# Nanobody variants against a RelE/StbE family toxin

The target is a bacterial type II toxin-antitoxin system mRNA interferase toxin of the RelE/StbE family.

Target sequence: MTPYRLKIHKHVKKFLLSLSPEWRNRFYDKLEILRQNPRDSKQLDIKPMQGAGDAIYRLRIGQYRLIYQVVDQELVIFLMTAGSRGDVYK

Starting nanobody, numbered sequentially along the chain: EVQLVESGGGLVQAGGSLRLSCAASGFTISNSIMGWYRQAPGKQRVVVASIFPGDEKVYPDSVKGRFTISRDNAKNTVYLQMNSLKPEDTAVYYCAKIDPGAGEKIHWGQGTQVTVSS

Predicted starting complex, target first:
């Protein structure tokens, strides 16, 4: 299966740079799993966004959330926003 | 109550242009992630433009250079300028507000049909 390409919004890049090295590495490990299967609910704590069908999901990593969209026709995952619960974008 | 009302769809010849509008109420668009999505019959609804707080804009390769998302915060309205239209752009276009907060929800408008004839 061809892995998906990640397209990462600058706010998500900024968020990742703000993390400790340990947390940043945990995110990178989860993102690699996501690229291989963006709907891998066995290995990832993912949930469809309410009202989003099969297109937009929330990935939980500890206290943090990442919102992403899957575009199957282009094999692309857009990483849209990230942050702590309740403050996913500010 | 969040409401999104799209307008501006219609029939257009290939190579032509359309401008879609999305009038928003119940929230302030400047603080929100807003997007345009489209869905052709039998296909997945997919993003064609996103605009973030601070006006960063993101497009998939299939429409980059042809489509432009914008907003008028004073009118609380989001726009999609679609140029160099192709028959492959035929779809229902939806305005969306992405709410990643406690509700973790996407709010959709009712959609507006765009048909591009060859």
């Amino acid at each position: 299966m061809t892995p998906y390409r990640l397209k990462i919004h600058k706010h998500v890049k900024k968020f990742l740079l703000s993390l400790s090295p340990e947390w940043r590495n945990r995110f990178y490990d989860k993102l690699e799993i996501l690229r291989q299967n963006p709907r891998d609910s066995k290995q990832l704590d993912i949930k469809p966004m309410q009202g989003a069908g099969d297109a937009i999901y929330r990935l939980r990593i500890g206290q943090y959330r990442l919102i992403y969209q899957v575009v199957d026709q282009e094999l692309v995952i857009f990483l849209m926003t990230a942050g702590s619960r309740g403050d996913v974008y500010k | 109550e969040v409401q999104l009302v799209e307008s501006g769809g219609g029939l257009v010849q290939a190579g032509g242009s359309l401008r879609l509008s999305c009038a928003a109420s119940g929230f302030t668009i400047s603080n929100s992630i807003m997007g345009w999505y489209r869905q052709a019959p039998g296909k997945q609804r997919v993003v064609v433009a996103s605009i973030f707080p601070g006006d960063e804009k993101v497009y998939p390769d299939s429409v980059k250079g042809r489509f432009t998302i914008s907003r008028d915060n004073a009118k609380n309205t989001v726009y999609l300028q679609m140029n160099s239209l192709k028959p492959e752009d035929t779809a229902v276009y939806y305005c969306a507000k992405i709410d990643p907060g406690a509700g973790e929800k996407i709010h959709w408008g009712q959609g507006t049909q765009v048909t591009v004839s060859s």

All structures and binding effects here are predicted by computation rather than measured in a laboratory.

1. Phe52Leu, in the binder's CDR2, makes no appreciable difference to predicted binding. Phenylalanine rests against target His9 and Met80, while leucine keeps His9 and trades Met80 for His11. Nearby, binder Glu56 gains a hydrogen bond to the backbone of target Lys10, and binder Val58 reaches target His9, which may compensate for the lost ring. The starting design remains the current lead.

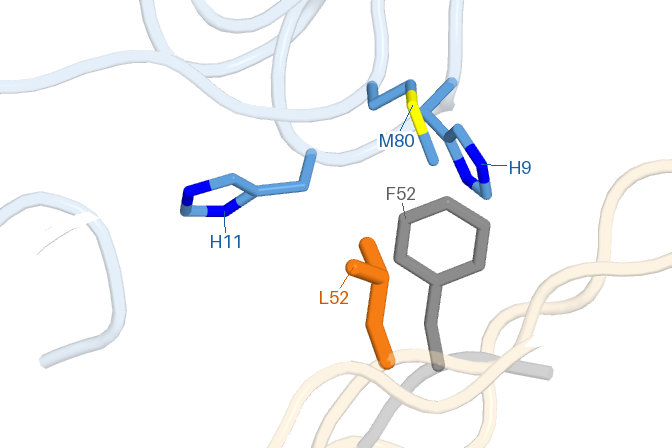
Phe52Leu beside target His9, His11 and Met80, with the old side chain in gray, the new one in orange and target residues in blue. Throughout, dashed lines are the polar contacts of just the one model drawn; a bond that most other predictions lack is treated as absent in the text.

2. Pro53Glu comes out level in the prediction and is not kept. This CDR2 proline only grazes target His11, and glutamate merely brushes His11 and Lys90, with no salt bridge to reward its charge. Contacts gained elsewhere, such as binder Pro60 against target Phe78, bring no net advantage.

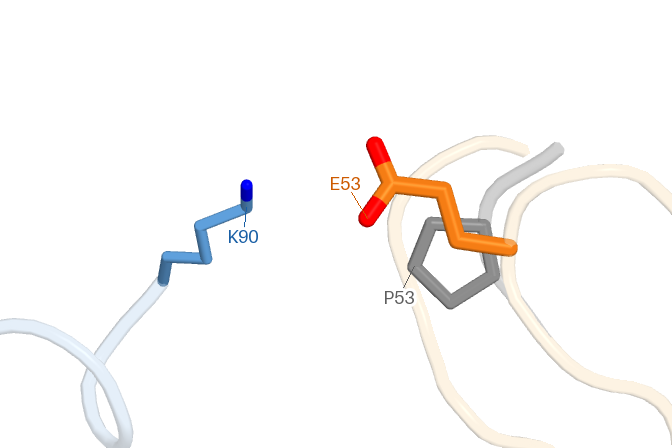
Pro53Glu with target Lys90.

3. Glu104Val is computed to be unfavorable. In the current lead, this CDR3 glutamate lies against target Met49 and Arg58, forms a salt bridge with Arg58, and shares a backbone hydrogen bond with target Gln50. The mutant cannot be placed reliably, but valine has no charge to offer the arginine, a plausible reason for the loss. Glutamate stays.

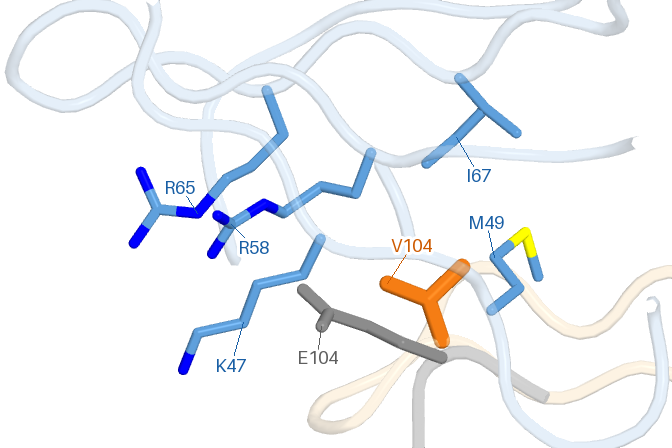
Glu104Val with target Lys47, Met49, Arg58, Arg65 and Ile67.

4. Pro100Leu + Lys105Tyr, both in CDR3, gives a predicted loss and is set aside. The proline nestles among target Ile67, Thr81, Val88 and Tyr89, and the lysine lies along target Gln50. Bulkier replacements may disturb the loop's fit, but without a dependable model of the mutant or separate trials, we cannot blame either one.

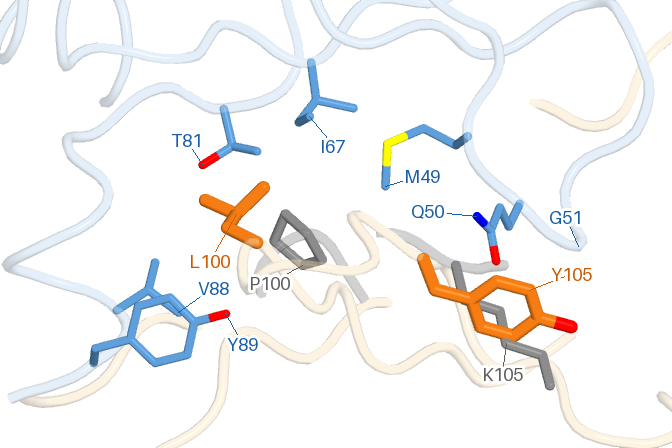
Pro100Leu + Lys105Tyr with target residues including Gln50, Ile67, Thr81, Val88 and Tyr89.

5. Gly103Ser is neutral in the calculation, so the current lead stands. The glycine only skims target Gln50, and serine finds no lasting partner. This part of CDR3 appears to tolerate a small polar side chain without profiting from it.

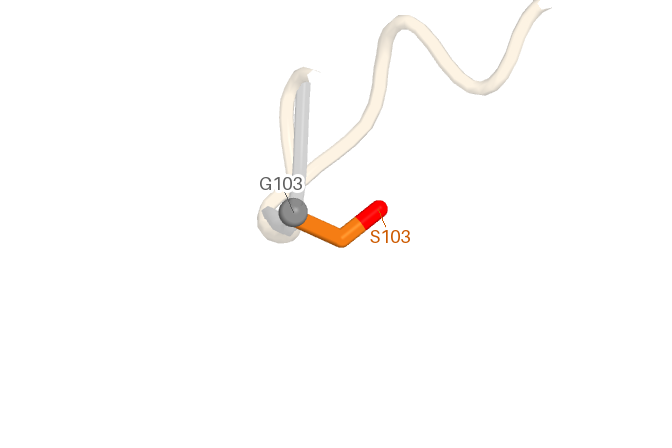
Gly103Ser, with no target residue close enough to be drawn.

6. Phe52Tyr + Lys105Trp comes out behind in the prediction and is dropped. One substitution adds a hydroxyl to the ring that meets target His9 and Met80, and the other replaces a flexible chain beside target Gln50 with a large aromatic group. Either could be hard to accommodate, but the new contacts are too uncertain to tell.

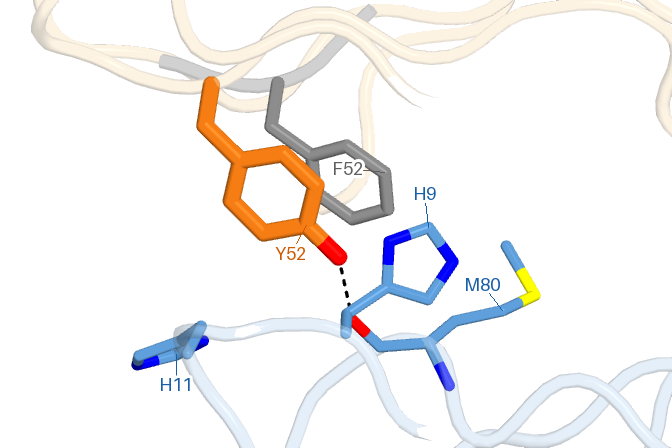
The Phe52Tyr substitution with target His9, His11 and Met80.

7. Phe52Leu + Glu56Gln is computed to be about even with the current lead and is not adopted. Besides removing the ring next to target His9 and Met80, it neutralizes a CDR2 glutamate that hydrogen-bonds to His9 and touches target Lys10. That charge may be dispensable here, although the mutant's uncertain placement makes this a tentative reading.

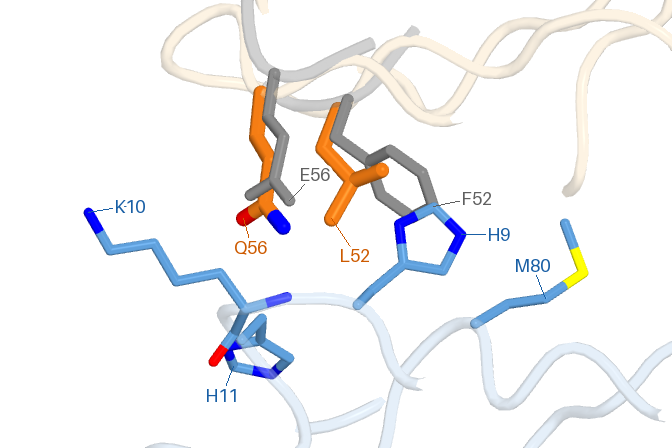
Phe52Leu + Glu56Gln with target His9, Lys10, His11 and Met80.

8. Ile98Thr is expected neither to help nor to hurt. Both residues contact target Met80 from CDR3. Threonine is smaller and more polar, but it branches close to the backbone as isoleucine does, which may be enough to preserve the fit. Isoleucine is retained.

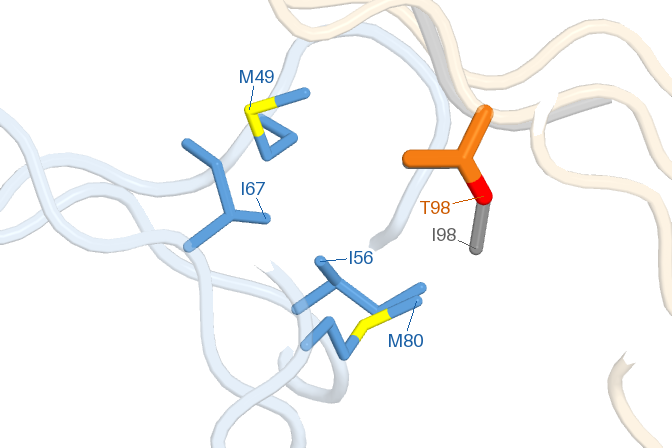
Ile98Thr with target Met49, Ile56, Ile67 and Met80.

9. Val58Phe is favored by the calculation and becomes the current lead. This CDR2 position meets target Phe78 both before and after the substitution, so no new partner explains the gain. A reasonable inference is that a broad aromatic ring covers the target's ring better than a short valine can.

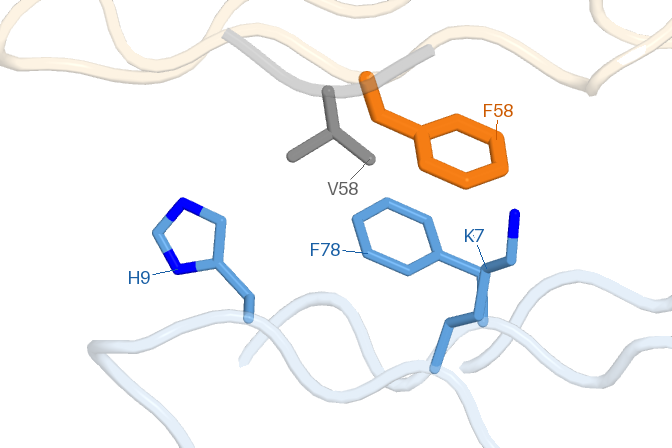
Val58Phe with target Lys7, His9 and Phe78.

10. Ile106Met leaves the prediction essentially unchanged and is not carried forward. The CDR3 isoleucine touches target Met49, Ala52 and Ile56, while its backbone hydrogen-bonds to that of target Gln50. Methionine keeps the bond and exchanges Met49 for target Gly51, apparently an even trade between hydrophobic side chains.

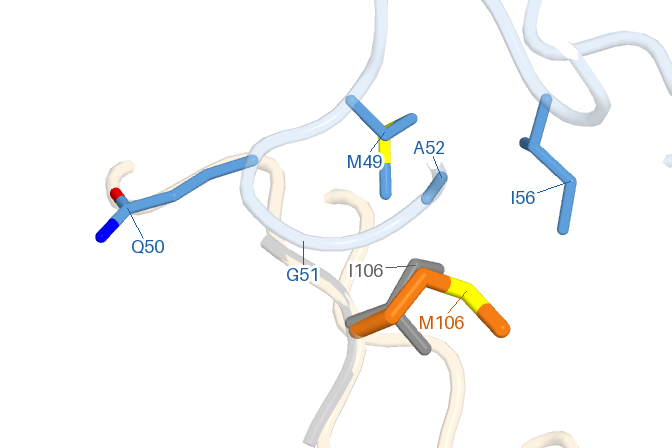
Ile106Met with target Met49, Gln50, Gly51, Ala52 and Ile56.

11. Ile106Pro yields a predicted gain and joins Phe58 in the current lead. Proline keeps only the contact with target Met49. It has no amide hydrogen to donate, and both it and binder Glu104 lose their backbone bonds to target Gln50. Meanwhile, binder Arg45 gains a hydrogen bond to the backbone of target Gly51, and binder Trp108 settles against target Ala52. These additions or a stiffer loop may outweigh the losses, but the contacts alone do not explain the result.

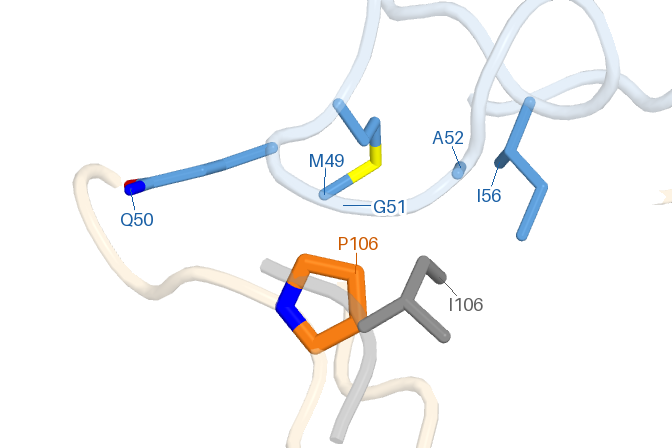
Ile106Pro with target Met49, Gln50, Gly51, Ala52 and Ile56.

12. Ala102Asp ties with the current lead in the prediction and is left out. Alanine hardly reaches target Arg65, whereas aspartate lies against it and adds a backbone-mediated hydrogen bond with target Tyr89. The cost of drawing a charged group out of water may cancel the value of these CDR3 contacts.

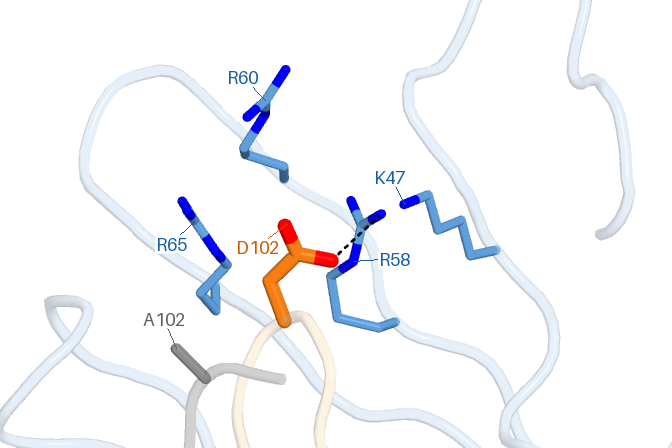
Ala102Asp, with the old binder overlaid on the new pose, beside target Lys47, Arg58, Arg60 and Arg65.

13. Glu56Gln + Gly101Arg is strongly disfavored by the calculation and is discarded. In the current lead, the glutamate contacts target His9 and Lys10, and the glycine just brushes target Asp87. No trustworthy arrangement emerges for the mutant. Since Glu56Gln appears tolerated in mutant 7, suspicion falls on replacing a flexible CDR3 glycine with a bulky cation, but that substitution is not tested alone.

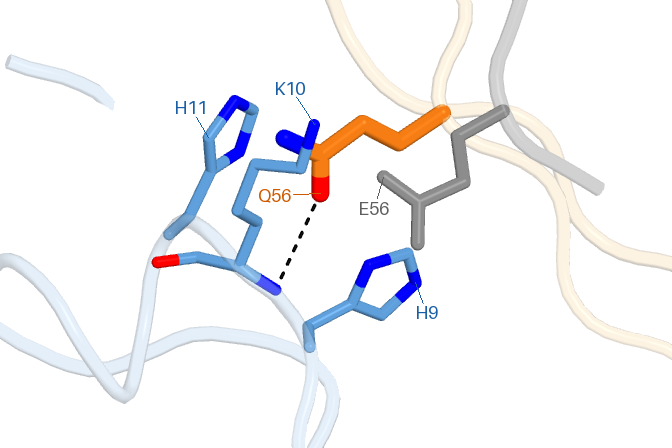
The Glu56Gln substitution with target His9, Lys10 and His11.

14. Ser50Leu + Phe52Tyr produces a large predicted loss, and neither is kept. In the current lead, Ser50 hydrogen-bonds to target Gln69, and Phe52 sits against target His9, Phe78 and Met80. Leucine's side chain cannot make that bond, and tyrosine's hydroxyl may suit the largely nonpolar patch poorly, as it may in mutant 6. Both ideas are inferences, since the substitutions come together and the mutant's position is unresolved.

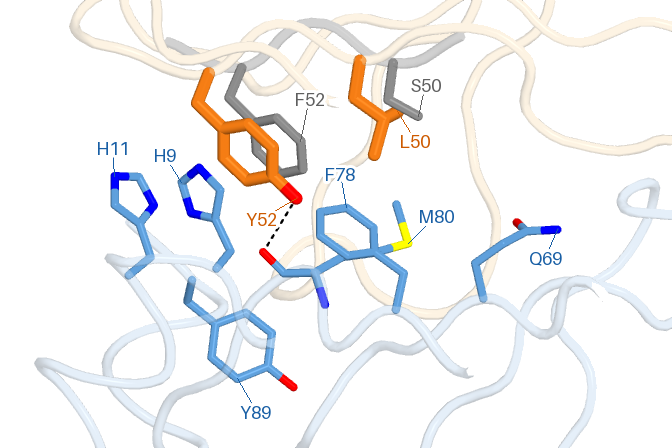
Ser50Leu + Phe52Tyr with target residues including His9, Gln69, Phe78 and Met80.

15. Phe52Ala is expected to hurt, so phenylalanine stays. Alanine still touches target His9 but no longer reaches Phe78 or Met80. The binder shifts, gaining some contacts elsewhere but losing the bond from its Ser50 to target Gln69. Given that leucine is tolerated in the starting design, position 52 seems to need hydrophobic bulk more than aromaticity itself.

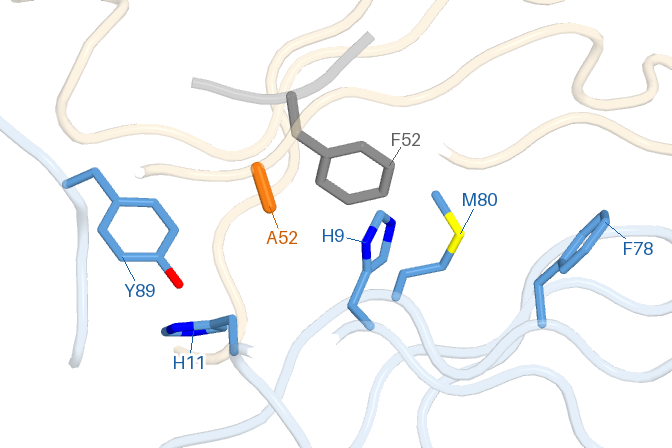
Phe52Ala with target His9, His11, Phe78, Met80 and Tyr89.

16. Pro100Ser + Pro106Val comes out ahead in the prediction, and both enter the current lead. Serine gives up proline's close fit against target Thr81, Val88 and Tyr89, leaving only glancing contacts. Valine touches target Met49 and Ala52 and restores the backbone bond to target Gln50. Binder Glu104 also regains its bond to Gln50 and its packing against target Met49 and Arg58, while binder Arg45 loses its bond to target Gly51. The recovered backbone pairing is a plausible contributor, but neither substitution can be credited alone.

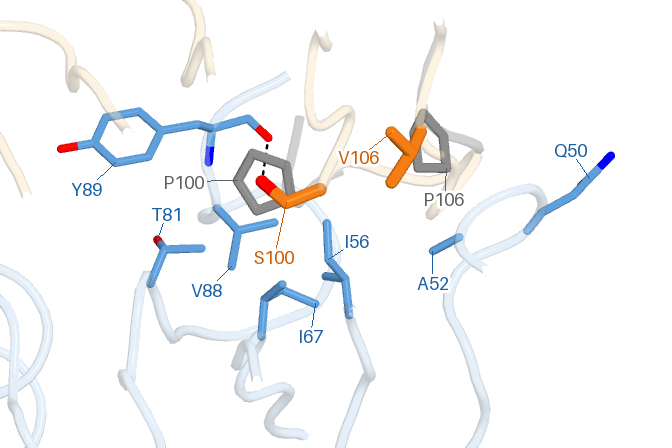
Pro100Ser + Pro106Val with target residues including Gln50, Ala52, Thr81, Val88 and Tyr89.

17. Ile33Phe is computed to be highly unfavorable and is rejected. The CDR1 isoleucine touches target Thr81, and phenylalanine extends to Met80 and Tyr89 as well. Elsewhere, however, binder Gln44 loses its packing against target Asp54, and binder Ser50 and Ser62 lose hydrogen bonds to target Gln69 and Glu74, respectively. The larger ring may gain local contact at the cost of unsettling the rest of the interface.

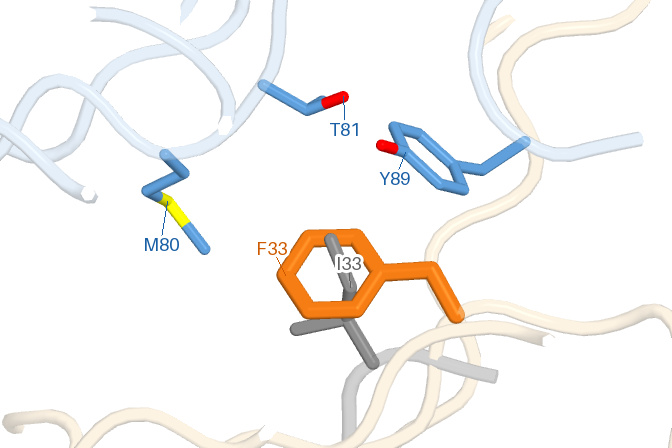
Ile33Phe with target Met80, Thr81 and Tyr89.

The best design overall is mutant 16, which differs from the start by Val58Phe + Pro100Ser + Ile106Val. It comes out far ahead of the starting design in the prediction, and its interface is modelled with confidence.

Final sequence: EVQLVESGGGLVQAGGSLRLSCAASGFTISNSIMGWYRQAPGKQRVVVASIFPGDEKFYPDSVKGRFTISRDNAKNTVYLQMNSLKPEDTAVYYCAKIDSGAGEKVHWGQGTQVTVSS

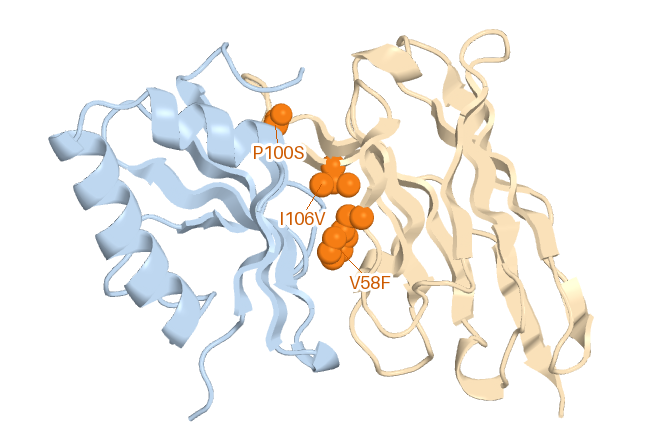
The final complex, with the target in pale blue, the binder in pale orange and the side chains that differ from the start as orange spheres.

So what does this target want from a binder? Over target His9, Phe78 and Met80, the predictions favor substantial hydrophobic side chains in CDR2: phenylalanine at binder position 58, and phenylalanine or possibly leucine at 52. In CDR3, they favor glutamate at 104, which pairs with target Arg58 and Arg65 in the final model. Compact residues suit position 106, with proline ahead of isoleucine, and valine further ahead when accompanied by Ser100. In that combination, binder residues 104 and 106 both bond to the backbone of target Gln50.

Polar contacts surround these positions in the model. Binder Tyr37 and Ser50 hydrogen-bond to target Gln69, binder Asp61 forms salt bridges with target Arg5 and Lys7, and binder Trp108 bonds to the backbone of target Gly51, although none of these is varied alone.

The predictions argue against alanine at binder position 52, valine at 104 and especially phenylalanine in place of isoleucine at 33. They also disfavor the tested pairs containing Leu50, Tyr52, Leu100, Arg101 or an aromatic residue at 105, where individual blame remains uncertain. Overall, they favor side chains that fill their own site while leaving the rest of the binder well seated.